# Nanobody contacts on a YbjN domain-containing protein

The nanobody covered a mostly helical surface of its target, a YbjN domain-containing protein from Caulobacteraceae, where acidic side chains lay among alanines, leucines and valines. All structures and binding outcomes here were computed, not measured.

Target sequence: MDTSQTDETVLLSNDPLDVVEHVLTAENLPFDRTEDGDLAFSLAGDWKDYELWFAWRPEGDTLQLCLSMDQSVPRERRTAAHELIAAINPRVWLGHFELWEDGEIIFRHGMALMTGEQPSLAQAAAMIDVAVEAGDRFYPAFDFMLRGAKSPQEAIAACMFETVGEA

Starting nanobody: EVQLVESGGGLVQPGGSLRLSCAASGFSLNGNNNIGWVRRAPGKGEELVAYIKTGDGETDYADSVKGRFTISADISKNTAYLQMNSLRVEDTAVYYCAKLLTLMPGVPLHWGQGTLVTVSS

A model of the two together, with the target as the first chain:
Amino acid sequence: MDTSQTDETVLLSNDPLDVVEHVLTAENLPFDRTEDGDLAFSLAGDWKDYELWFAWRPEGDTLQLCLSMDQSVPRERRTAAHELIAAINPRVWLGHFELWEDGEIIFRHGMALMTGEQPSLAQAAAMIDVAVEAGDRFYPAFDFMLRGAKSPQEAIAACMFETVGEA
Amino acid sequence: EVQLVESGGGLVQPGGSLRLSCAASGFSLNGNNNIGWVRRAPGKGEELVAYIKTGDGETDYADSVKGRFTISADISKNTAYLQMNSLRVEDTAVYYCAKLLTLMPGVPLHWGQGTLVTVSS
């Protein structure tokens, strides 16, 4: 039994969220630790400010990032939202959108970590960029469906026209 | 999907000028995005030449090109540019447009296909 390493690690935190804090601090971005221990912060996107939080799940060896676009789906539109999410997610390379029970549309992205490992600074920063890129690309589809009362197919088609037109 | 398409490379004599263009799609330069240029010369590693933070207009340059190259962005065309003046033989390289990490602007996330710049007398 290696008791010397155990003694040192008891005095020091090996929390993956410490790496995320470093990335945010280096860019002078404010953040909060929630009561559950999540690391919460806001970033400006193309359409609005997004709310993000990291959660560390040690028993599952997974670092999770969630992004909220502050879009809540009313009860009567939830079937349409599920259809739109199903159409969007195959176009998302990393992570996915989901509809939570309270009606919030959330992007979720995770990284598996081996016991005692932390992400690199670049990996933590890349997780954030992936989430913001997904929000920026697909916020208009969700907004168009919810505010414009459009079908899922109409909503995603509008986003595809913007991409094609600029090429 | 994020795409970056470079153009404007070619053959030029030392002391000459070129302007590289990078047409971006899948994200807006009217946001908080970092876009830049990375070059690779034969037998050498990658060098970040210049970048611009489109949110506040902050720019940075490698010491090797400072005073000779200028990076800019035209938000209305969603296009970034690298104006290269006083070109030298050692500027010969493939130039890649890159979308850089927002919180680590020296680190590329997405790359273009590259455009060749040859400076030769």
């Amino acid at each position: 039994m290696d008791t010397s390493q155990t003694d040192e690690t008891v005095l020091l935190s090996n929390d993956p969220l410490d790496v995320v804090e470093h990335v945010l601090t280096a860019e002078n971005l404010p953040f909060d630790r929630t009561e559950d221990g999540d690391l919460a912060f806001s970033l400006a996107g193309d359409w609005k400010d997004y709310e993000l939080w990291f959660a560390w799940r040690p028993e599952g060896d997974t670092l999770q990032l969630c992004l909220s676009m502050d879009q809540s789906v009313p009860r009567e539109r939830r079937t349409a939202a599920h259809e739109l999410i199903a159409a969007i997610n195959p176009r998302v390379w990393l992570g996915h959108f989901e509809l939570w029970e309270d009606g919030e549309i959330i992007f979720r992205h995770g990284m598996a970590l081996m016991t005692g490992e932390q992400p690199s600074l670049a990996q933590a920063a890349a997780m954030i960029d992936v989430a913001v890129e997904a929000g920026d690309r697909f916020y208009p589809a969700f907004d168009f469906m919810l505010r414009g009362a459009k079908s899922p197919q109409e909503a995603i088609a509008a986003c595809m026209f913007e991409t094609v037109g600029e090429a | 999907e994020v795409q970056l398409v470079e153009s404007g490379g070619g053959l030029v004599q030392p002391g000459g000028s070129l302007r590289l263009s990078c047409a971006a799609s899948g994200f807006s330069l009217n946001g908080n995005n970092n876009i830049g240029w990375v070059r690779r010369a034969p037998g050498k590693g990658e060098e970040l030449v210049a970048y611009i933070k489109t949110g506040d207009g902050e720019t940075d340059y490698a010491d090797s090109v400072k005073g000779r190259f200028t990076i800019s962005a035209d938000i209305s065309k969603n296009t970034a540019y690298l104006q290269m003046n006083s070109l030298r033989v050692e500027d010969t390289a493939v130039y890649y447009c890159a979308k850089l990490l927002t919180l680590m602007p020296g680190v590329p996330l997405h790359w273009g296909q590259g455009t060749l710049v040859t400076v030769s007398s």

Numbering is sequential along each chain and follows no antibody scheme. Each design mutated the current lead, meaning the best binder up to that point.

## CDR1, CDR3 and the acidic surface

The predicted effect of S28->Y on binding, judged against the starting nanobody, was an improvement. In CDR1, serine had only grazed target D46. Tyrosine lay against the target's loop residues D46 and W47 and made a backbone hydrogen bond to D46, while binder H110 gained packing against target E133. The ring probably covered surface that serine could not reach. This design became the current lead.

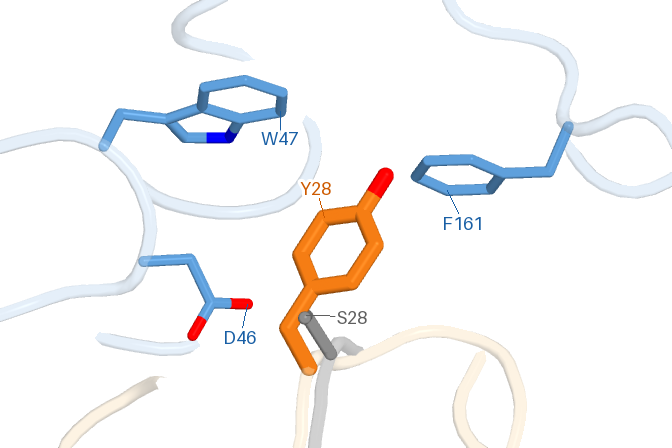
S28->Y beside target D46, W47 and F161, with the old side chain gray, the new one orange and target residues blue. Throughout, dashed lines are the polar contacts of just the one model drawn; a bond that most other predictions lack is treated as absent in the text.

Predicted affinity following T102->L, with the current lead as reference, was maintained. This CDR3 threonine had made two hydrogen bonds to target D129. Leucine kept the backbone bond and traded the other for packing against target D129 and V132, apparently an even exchange. T102 stayed.

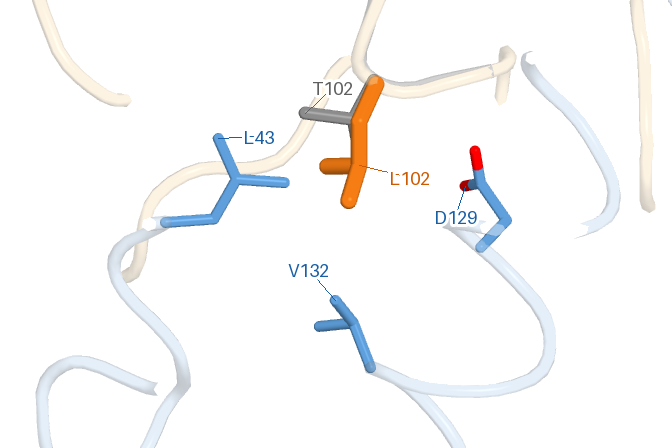
T102->L with target L43, D129 and V132.

After G26->V, modelled affinity was far lower. Neither residue at this CDR1 position touched the target steadily, but binder Y28 and H110 lost their packing against target D46 and E133, respectively, and binder K53 lost its salt bridge to target E27. Glycine may have allowed a backbone shape that branched valine resisted.

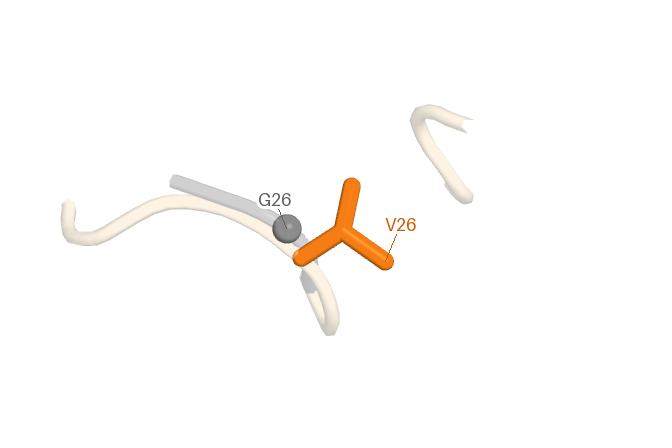
G26->V, with the old binder laid onto the new pose.

The effect of P105->Y on computed binding was a large reduction. The CDR3 proline had brushed target E27, whereas tyrosine found no steady partner. Binder T102 and L103 gained some packing, but the K53 salt bridge went, as did packing by Y28 against target D46 and by L109 against target D129. Proline's rigidity may have mattered more than its own contact.

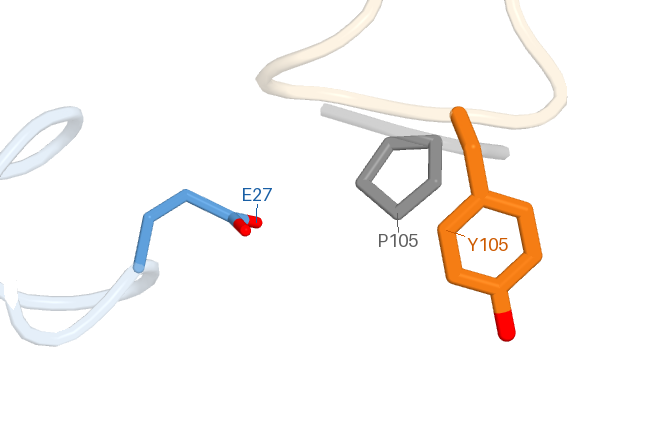
P105->Y near target E27.

## CDR2 and the salt bridge from CDR3

Predicted affinity increased following G55->M + E58->T. Neither CDR2 position made steady target contact before or after, so the contacts did not explain the gain. Removing a negative charge could have helped against an acidic target, but neither mutation was tried alone. Both entered the current lead.

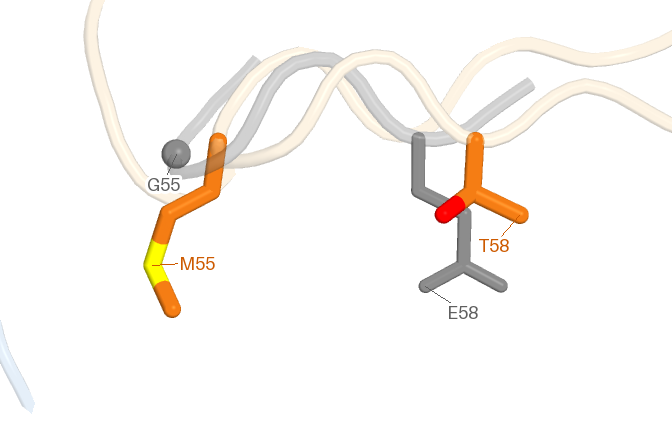
G55->M + E58->T, with no target residue close enough to draw.

After K99->R + P105->K, expected affinity was far lower. In CDR3, K99 had formed a salt bridge with target E133, and P105 had sat at the edge of target E27. The variant could not be placed reliably on the target. Arginine kept the charge but changed its geometry, and the proline was again removed, so either mutation could have been responsible.

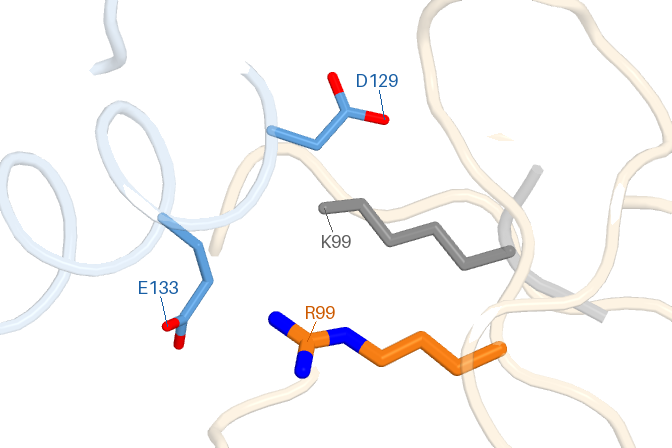
K99->R with target D129 and E133.

## The target loop and neighbouring helices

The modelled effect of N32->P + M104->L on binding was a reduction. Proline in CDR1 kept asparagine's contact with target A44 and added G45. In CDR3, methionine had spanned target L121, A122 and A125, while leucine missed A125. Shorter reach along that helix or a stiffer CDR1 could have accounted for the loss.

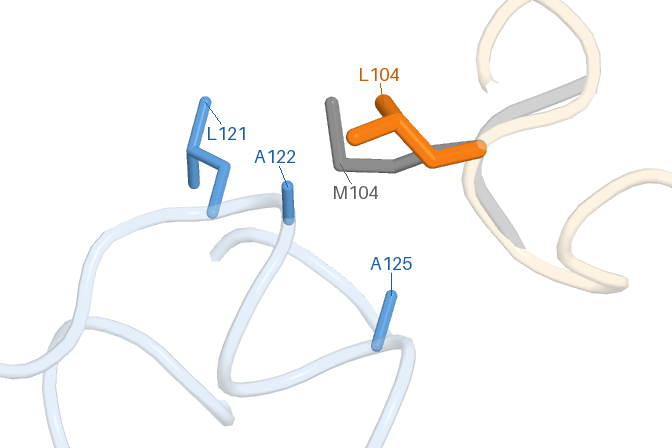
M104->L against target L121, A122 and A125.

Computed affinity decreased sharply following N32->F + L100->Q. N32 in CDR1 had rested on target A44, and L100 in CDR3 had scarcely met target D129. With no dependable model of the new complex, crowding by phenylalanine and loss of leucine's hydrophobic support both remained conjectures.

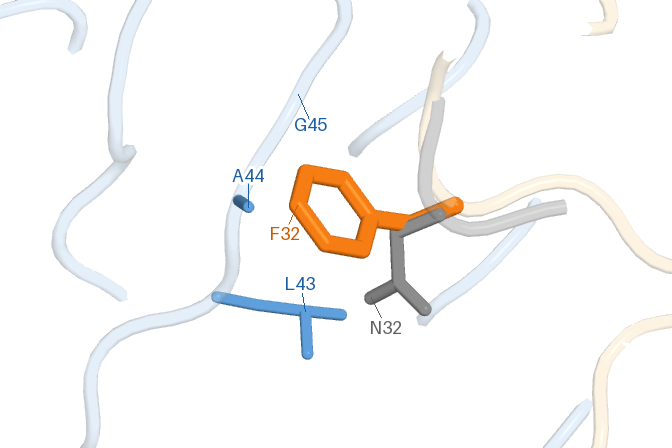
N32->F near target L43, A44 and G45, with the variant laid onto the earlier design's pose.

After F27->N + T102->K, predicted affinity was much lower. Binder F27 in CDR1 had lightly touched target D46, and T102 had hydrogen-bonded to target D129. Although lysine might seem suited to an acidic helix, no convincing bound arrangement emerged. It may have fitted poorly, or CDR1 may have needed the phenylalanine to hold its shape.

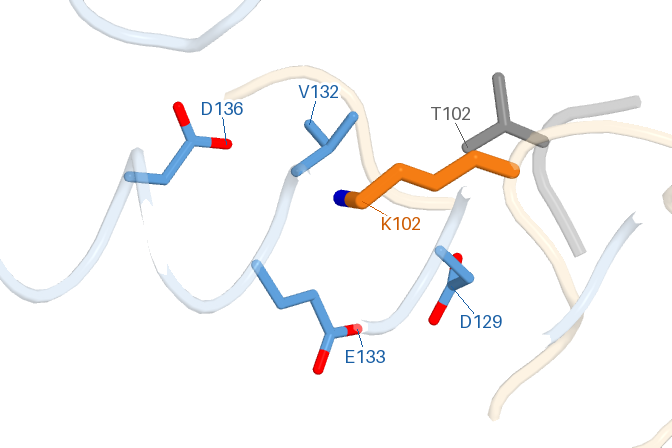
T102->K with target D129, V132, E133 and D136.

The predicted effect of Y28->A + V107->T was weaker binding. Alanine made a backbone hydrogen bond to target D46 but lacked tyrosine's packing there. In CDR3, threonine lost valine's faint contact with target A122. The result fitted the earlier benefit of the ring, though the two mutations were not separated.

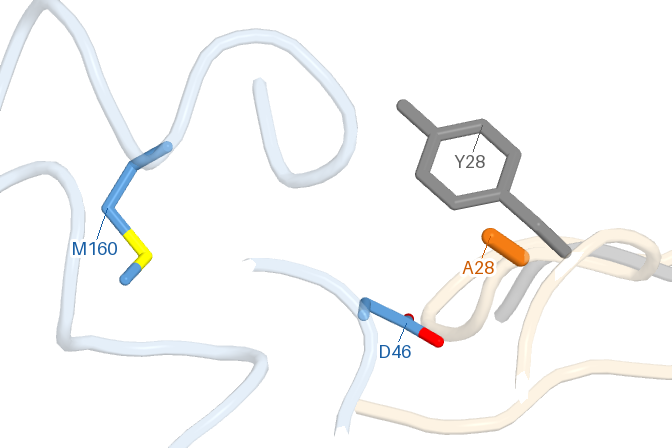
Y28->A with target D46 and M160.

## The helical face

Modelled affinity fell steeply following K53->E + L109->G. K53 in CDR2 had paired with target E27, and L109 in CDR3 had leaned on target D129. The variant had no trustworthy placement. Glutamate would be expected to repel the former salt-bridge partner, and glycine offered no side chain for packing, so both plausibly contributed.

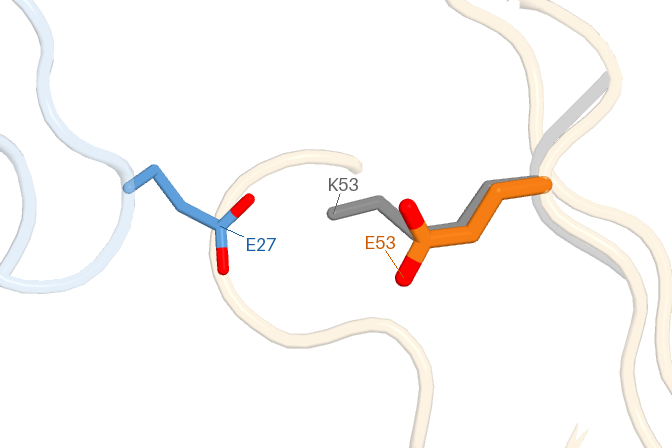
K53->E near target E27, with the variant laid onto the earlier design's pose.

After T102->I + L103->I, computed affinity was far lower. In CDR3, L103 had nestled against target V23, E27 and L29, next to the hydrogen bonds from T102 to target D129. The new contacts could not be assigned with confidence. Since leucine had been tolerated at binder position 102, losing the hydroxyl seemed an insufficient explanation, and isoleucine's shape at either site may have interfered.

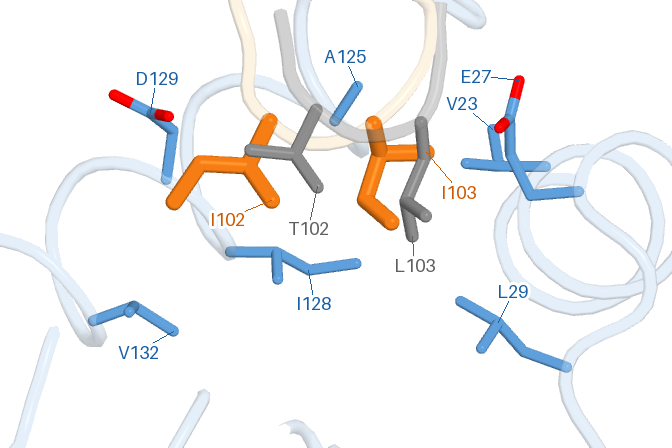
T102->I + L103->I amid target V23, E27, L29 and D129.

The expected effect of L103->F + V107->I on binding was a large reduction. Both CDR3 side chains grew, one where leucine had met target V23, E27 and L29, the other where valine had skimmed target A122. No reliable complex resulted, suggesting that hydrophobic character was not enough without a matching shape.

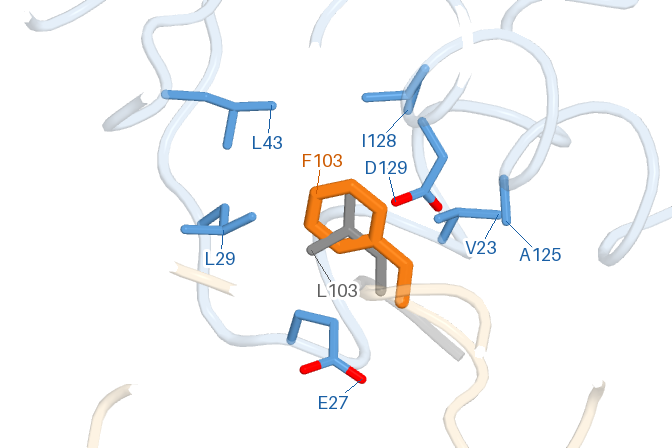
L103->F with target residues including V23, E27, L29 and I128.

## Around target D46 and D129

Predicted affinity increased following N33->H + L109->M. In CDR1, histidine turned a marginal contact with target D46 into a hydrogen bond. In CDR3, flexible methionine extended leucine's contact with target D129 to V130 and E133. Either gain could have helped, and both mutations were carried into the current lead.

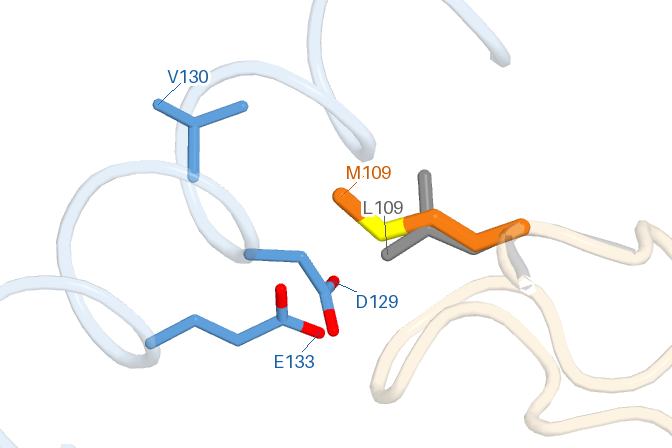
L109->M along target D129, V130 and E133.

After T102->H + M104->L, modelled affinity was far lower. Histidine kept both hydrogen bonds to target D129 and added packing against target L43, D129 and V132, while binder N32 gained contacts with target A44. Leucine, however, held only target A122, losing L121 and A125. That loss may have outweighed the gains, although a cost from the bulkier histidine could not be excluded.

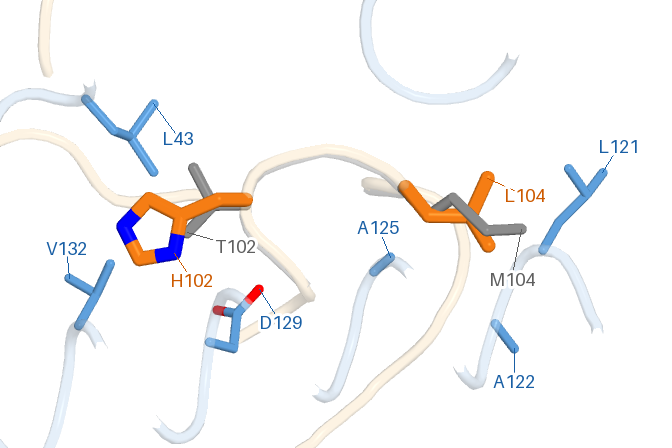
T102->H + M104->L with target L43, L121, A122, A125, D129 and V132.

## The whole interface

The best design carried S28->Y + N33->H + G55->M + E58->T + L109->M and was predicted to bind far better than the start, with a confidently modelled interface.

Final nanobody: EVQLVESGGGLVQPGGSLRLSCAASGFYLNGNHNIGWVRRAPGKGEELVAYIKTMDGTTDYADSVKGRFTISADISKNTAYLQMNSLRVEDTAVYYCAKLLTLMPGVPMHWGQGTLVTVSS

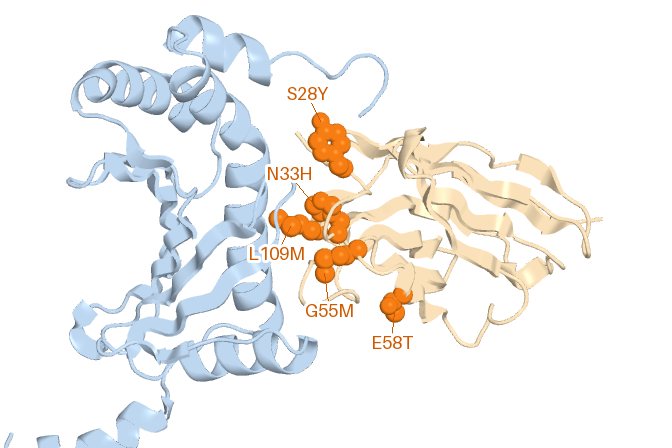
The final complex, with the target pale blue, the binder pale orange and side chains that differ from the start as orange spheres.

The predictions favored a binder that met the target's acids with charged or hydrogen-bonding partners: K53 for target E27, K99 and H110 for target E133, T102 for target D129, and H33 for target D46. Leucine also served at position 102. For packing, they favored aromatic Y28 over the target loop, L103 against target V23, E27 and L29, and hydrophobic L101, M104 and M109 along the helical stretch from target L121 to E133.

They disfavored replacing binder G26 or P105, despite how little either touched the target. Designs that altered the salt-bridging lysines, reshaped L103 or shortened M104 also fared worse, though that evidence came only from paired mutations.